User: The target is an MBL fold metallo-hydrolase from Streptomyces, possibly just one domain of it: MPPLSLTVLGTASPHPAPGRPCSGYLLRGGGAEVWVDAGPGTFAELQRHTDPSRLTAIWISHLHADHSADLLAAVYAFAYGGH

The starting binder is a nanobody: EVQLVESGGGVVQPGGSLRLSCAASGSISDRDVVAWYRQAPGKQRELVALIFGDDFRDSADSVKGRFTISRVNAKDTVYLQMNSLRPEDTALYYCYMLDLRSQYGPKYWGQGTLVTVSS

Where does it sit on the target?

Reply: Every contact and outcome here comes from computed models of the complex and their scoring, with nothing measured. Residues are numbered sequentially along each chain, without an antibody scheme.

The nanobody covers a largely hydrophobic patch of strands and neighboring loops. Its CDR2 residues L50, F52 and F56 gather around target L27, with binder D58 beside target G29 and G30. In CDR3, Y96 meets target L6, while L98 and L100 meet target Y25. R31 of CDR1 rests on target W59, and framework L47 on target L4 and S5. This design is the reference until a mutant beats it.

User: What does F52L/F56G do?

Reply: F52L/F56G gives a predicted loss. In the reference, binder F52 lies against target L27, V36 and W59, and binder F56 against target L4, L27, R28, G29 and A32. The mutant cannot be placed reliably, so its contacts are unknown. Removing both CDR2 rings probably sacrifices hydrophobic packing, though the substitutions cannot be judged separately.

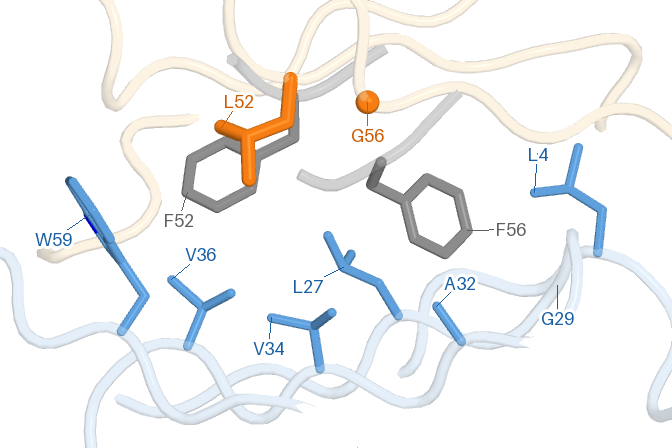
F52L/F56G overlaid on the reference pose, with old side chains gray, new ones orange, and target L4, L27, V36 and W59 among those in blue. Only one of the repeated predictions is pictured each time, with dashes for its possible hydrogen bonds; the text counts only contacts that most of the models share.

User: And F56D on its own?

Reply: Predicted affinity falls with F56D. The phenylalanine lay among target L4, L27 and A32, and no dependable pose emerges for the aspartate. A short, charged side chain is probably costly to bury in such nonpolar surroundings, even with target R28 nearby.

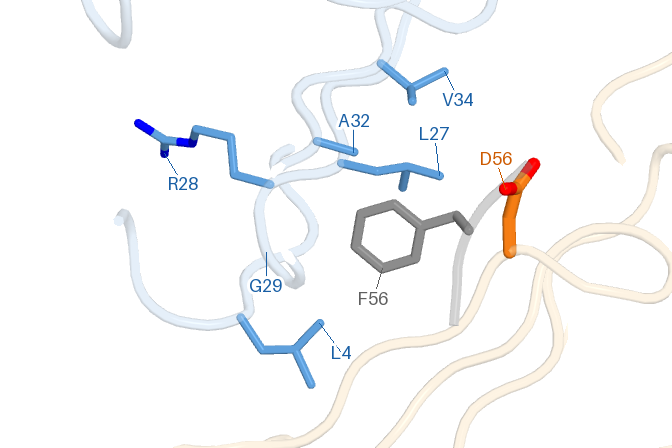
F56D overlaid on the reference pose, with target L4, L27, R28, G29, A32 and V34.

User: How does D58N/Y96N fare?

Reply: D58N/Y96N comes out behind in the prediction. Binder D58 hydrogen-bonded to the backbone of target G30, and binder Y96 covered target L6. The mutant's placement is uncertain. Asparagine can still hydrogen-bond but is a poor stand-in for an aromatic ring against leucine; even so, either substitution could be responsible.

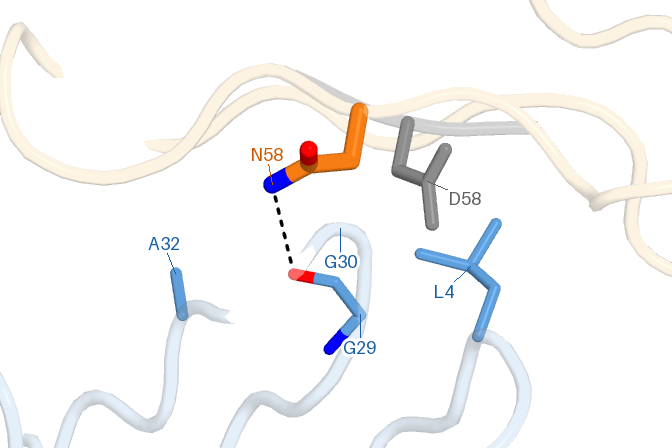
D58N with target L4, G29, G30 and A32.

User: What about L100F in CDR3?

Reply: L100F is a predicted loss. The leucine touched target Y25 and V36 while its backbone hydrogen-bonded to target S61 and H62. With phenylalanine the model finds no convincing arrangement, perhaps because the rigid ring fits that space less well.

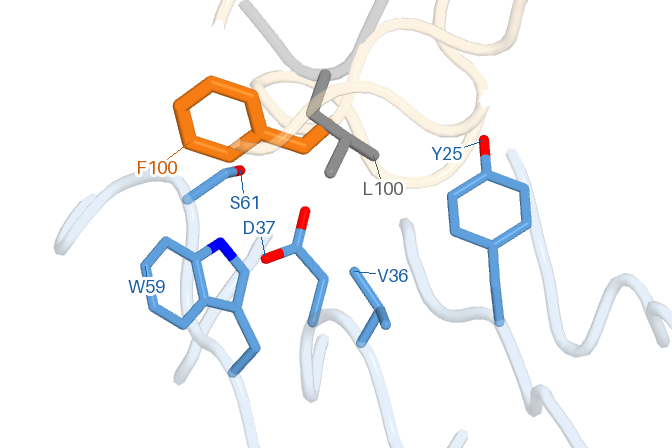
L100F overlaid on the reference pose, with target Y25, V36, D37, W59 and S61.

User: What happens with R31G/D55S?

Reply: R31G/D55S lowers predicted affinity. Binder R31 leaned on target W59, which D55 of CDR2 only grazed, and the mutant has no trustworthy pose. Glycine would remove the long side chain covering that tryptophan and might loosen CDR1, but D55S may also contribute.

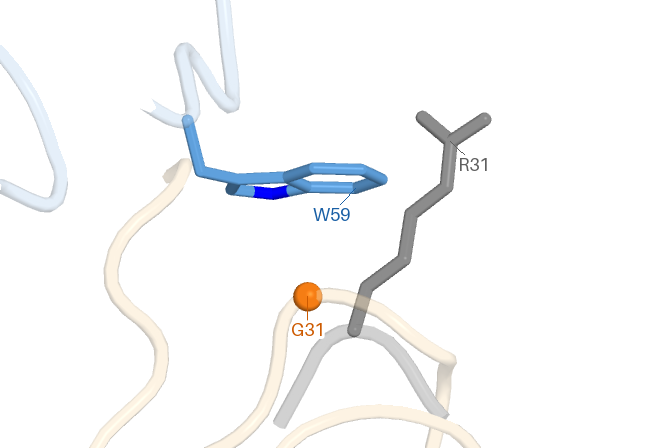
R31G overlaid on the reference pose, with target W59.

User: And L100A?

Reply: L100A falls behind in the prediction, so the starting design remains the reference. Its new contacts cannot be read with confidence, but a methyl group probably cannot fill the space leucine occupied against target Y25 and V36.

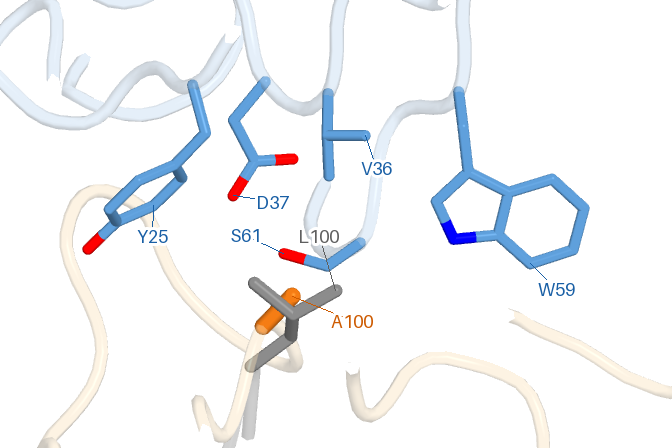
L100A overlaid on the reference pose, with target Y25, V36, D37, W59 and S61.

User: What does L100P/Q103S do?

Reply: L100P/Q103S brings a large predicted gain and becomes the reference. Binder P100 keeps the packing against target Y25 and V36, while its backbone hydrogen bonding moves from target S61 and H62 to H67. Binder Q103 had no consistent partner, whereas S103 hydrogen-bonds to target S13.

Elsewhere, binder F56 reaches target V34, binder R101 meets target S61, and binder Y104 forms a backbone-to-backbone hydrogen bond with target T11. Proline may hold CDR3 in a suitable shape while serine supplies a short polar link, but neither can take the credit alone.

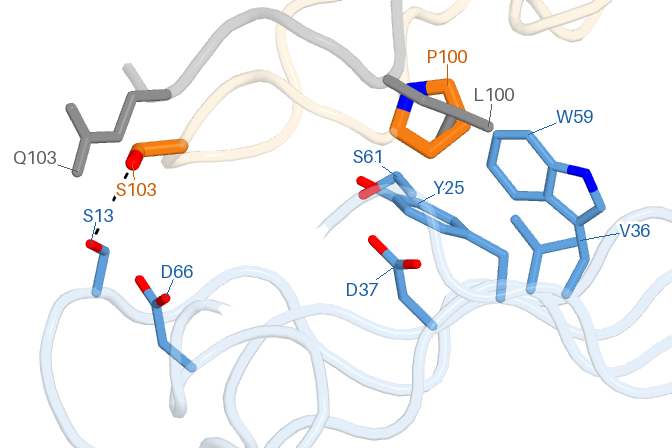
L100P/Q103S with target S13, Y25, V36, D37, W59, S61 and D66.

User: On that background, how does F56W do?

Reply: Predicted affinity falls steeply with F56W. Phenylalanine fitted among target L4, L27, R28, G29, A32 and V34, whereas the tryptophan mutant cannot be positioned with confidence. Being aromatic is apparently insufficient, and the larger ring may crowd this spot.

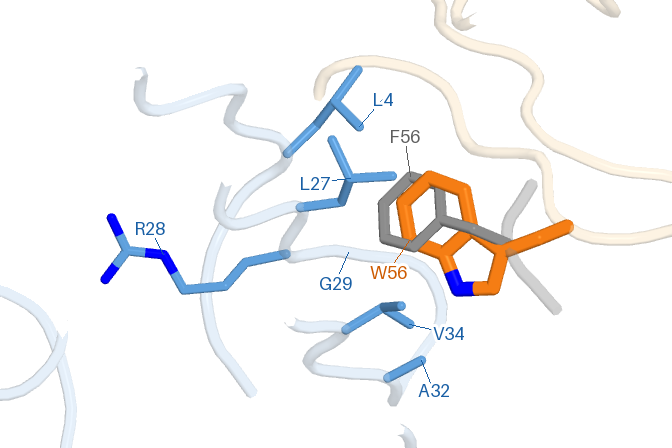
F56W with target L4, L27, R28, G29, A32 and V34.

User: And F56S?

Reply: F56S produces a large predicted loss, with no reliable pose. A small polar serine would probably leave target L4, L27 and V34 poorly covered. Together with the aspartate and tryptophan results, this suggests that both size and hydrophobicity matter here.

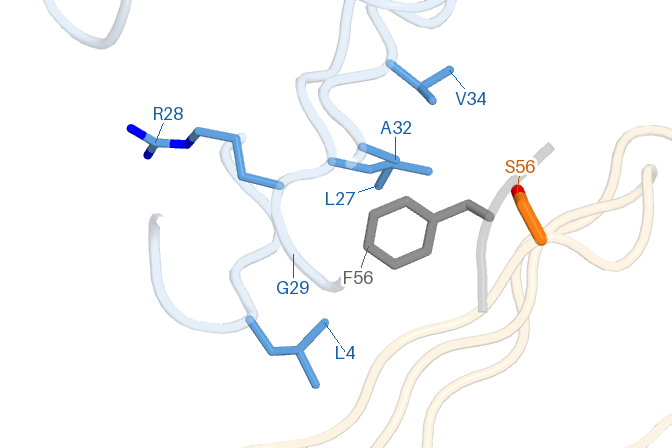
F56S overlaid on the reference pose, with target L4, L27, R28, G29, A32 and V34.

User: What about Y96E?

Reply: Y96E comes out far behind in the prediction. The tyrosine at the base of CDR3 rested on target L6, and where the glutamate would sit is unresolved. Trading a broad ring for a charge next to a leucine is a plausible cause.

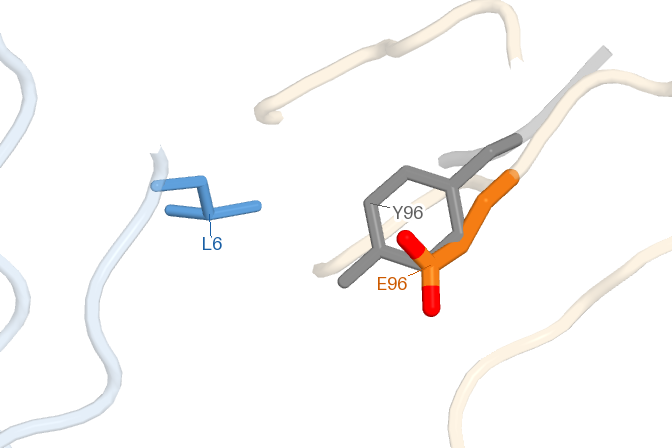
Y96E with target L6.

User: How does K107M fare?

Reply: Predicted affinity rises with K107M, which is carried into the reference. The lysine, late in CDR3, only brushed target V8, while methionine packs against it. Binder L50 also gains contact with target L4, and binder P100 with target W59. Methionine offers similar reach without the charge, which likely suits the valine better.

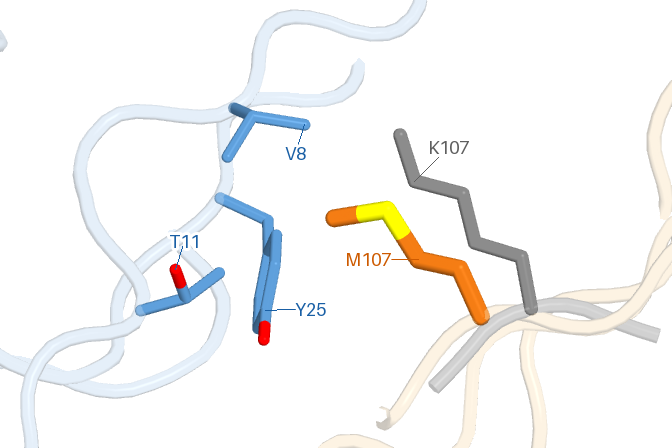
K107M with target V8, T11 and Y25.

User: What happens with S102L/M107D?

Reply: S102L/M107D is a predicted loss. Binder position 102 only skims target S23 and H67, whether serine or leucine. Binder D107 gives up the packing on target V8, and binder P100 loses target W59. The contacts point toward the aspartate, though an effect of S102L cannot be excluded.

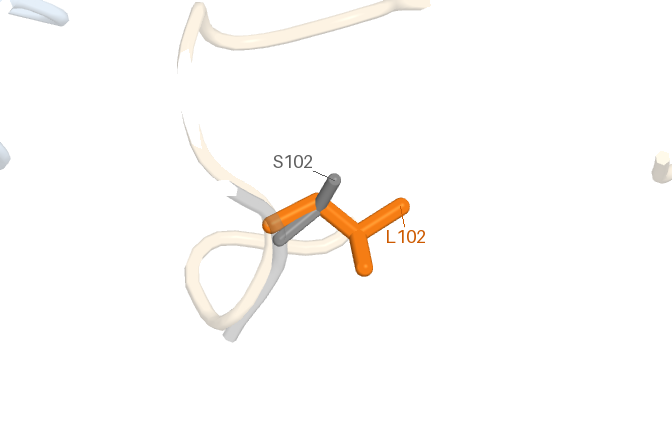
S102L, with no target residue near enough to draw.

User: And V33I/P100Y?

Reply: With V33I/P100Y, predicted affinity falls sharply. In CDR1, V33 hardly reached target L27, while I33 lies against target L6, Y25 and L27. Binder Y100 retains proline's contacts with target Y25, V36 and W59 and adds D37 and S61. However, its backbone hydrogen bond to target H67 is gone, and binder R101 no longer rests on target S61.

Touching more of the target does not guarantee a better prediction. Losing proline's restraint on the loop might outweigh the added packing, but the substitutions are not separated.

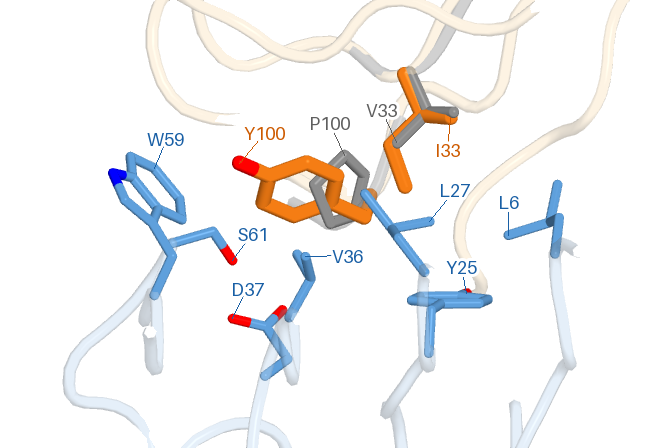
V33I/P100Y with target L6, Y25, L27, V36, D37, W59 and S61.

User: What does G105R do?

Reply: G105R comes out ahead in the prediction and becomes the reference. Neither glycine nor arginine at this CDR3 position holds a lasting contact with the target, so direct contacts do not explain the result. Binder S103 does gain hydrogen bonds to target D66 and H67, which suggests that replacing the flexible glycine adjusts the loop.

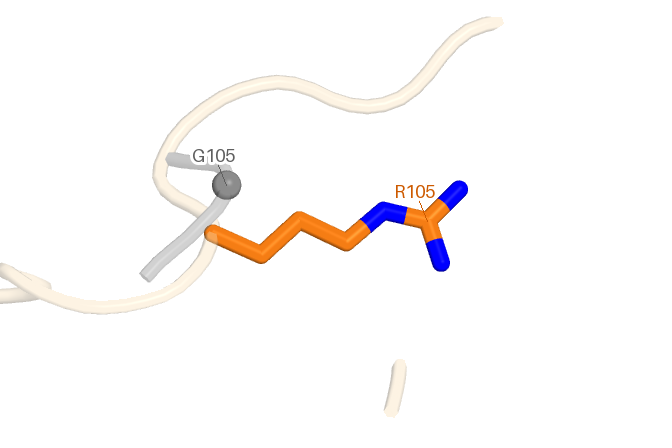
G105R, with no target residue near enough to draw.

User: How about D58F?

Reply: D58F causes a large predicted loss. The aspartate sat against target G29 and G30 and hydrogen-bonded to the G30 backbone; the mutant has no well-defined placement. A phenylalanine side chain cannot make that bond and may be too bulky beside this loop.

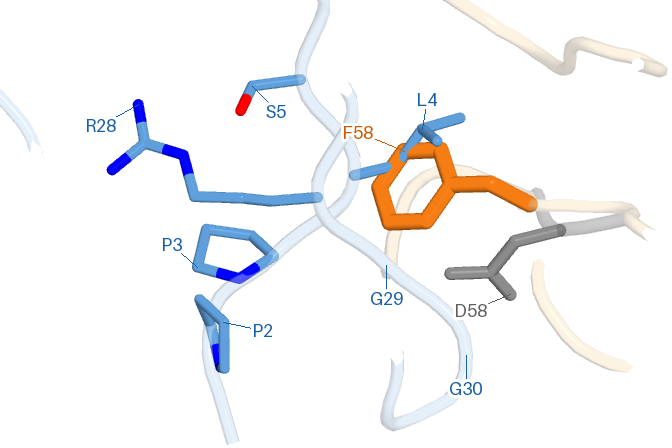
D58F overlaid on the reference pose, with target P2, P3, L4, S5, R28, G29 and G30.

User: And F52I?

Reply: F52I ends up far behind in the prediction. Phenylalanine spanned target L27, V36 and W59, and the model cannot settle on a pose with isoleucine. Although hydrophobic, the shorter, branched side chain probably lacks the reach and flat face that this patch favors.

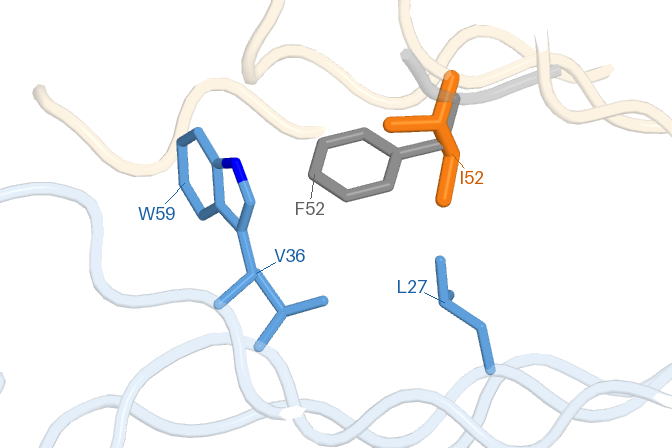
F52I overlaid on the reference pose, with target L27, V36 and W59.

User: What happens with P100N/S103H?

Reply: Predicted affinity drops a long way with P100N/S103H. In the current reference, binder P100 contacts target Y25, V36 and S61 and makes a backbone hydrogen bond to target H67; N100 keeps only S61. Binder H103 packs against and hydrogen-bonds to target H64, replacing serine's bonds to target D66 and H67.

Binder D58 picks up target L4, but binder R101 loses target S61 and binder M107 loses target V8. CDR3 seems to loosen along its length, and either substitution could contribute.

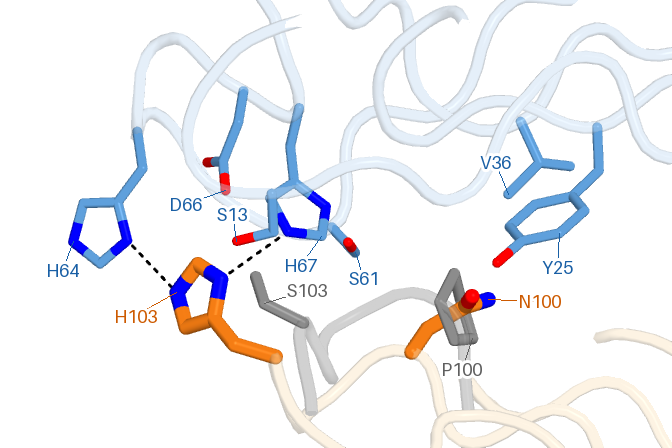
P100N/S103H with target S13, Y25, V36, S61, H64, D66 and H67.

User: Which design is best overall?

Reply: The best carries L100P/Q103S/G105R/K107M, all in CDR3. It comes out far ahead of the start in the prediction, with moderate confidence in its modelled interface. Its sequence is: EVQLVESGGGVVQPGGSLRLSCAASGSISDRDVVAWYRQAPGKQRELVALIFGDDFRDSADSVKGRFTISRVNAKDTVYLQMNSLRPEDTALYYCYMLDPRSSYRPMYWGQGTLVTVSS

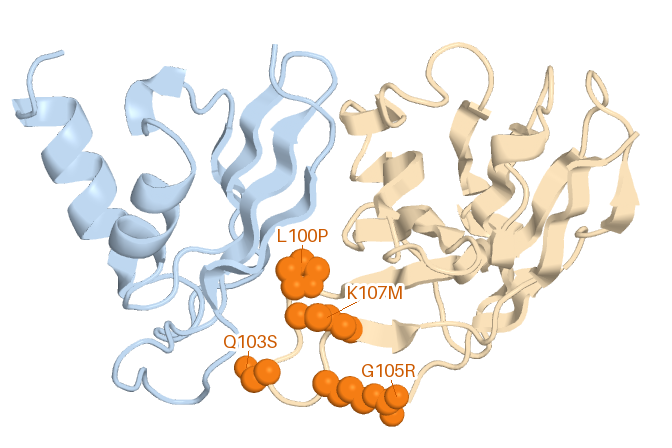
The whole final complex, with the target pale blue, the binder pale orange and the side chains of L100P/Q103S/G105R/K107M as orange spheres.

User: So what does this target want from a binder?

Reply: The predictions favor closely fitted hydrophobic cover for its strands: phenylalanine at binder 52 against target L27, V36 and W59, phenylalanine at binder 56 against target L4, L27 and V34, tyrosine at binder 96 over target L6, and methionine at binder 107 on target V8.

Around that core, they favor short polar side chains that hydrogen-bond to loops, with binder D58 at target G30 and binder S103 at target D66 and H67. CDR3 does best with that serine accompanied by proline at 100, against target Y25 and V36, and arginine at 105, whose benefit appears indirect.

They argue against charge at binder 56, 96 or 107, against a small polar residue or tryptophan at 56, and against isoleucine at 52 or a bulky ring at 58. At binder 100, mutants carrying alanine, asparagine or an aromatic ring all lose predicted affinity, which points to a compact nonpolar residue still large enough to reach the target's strands.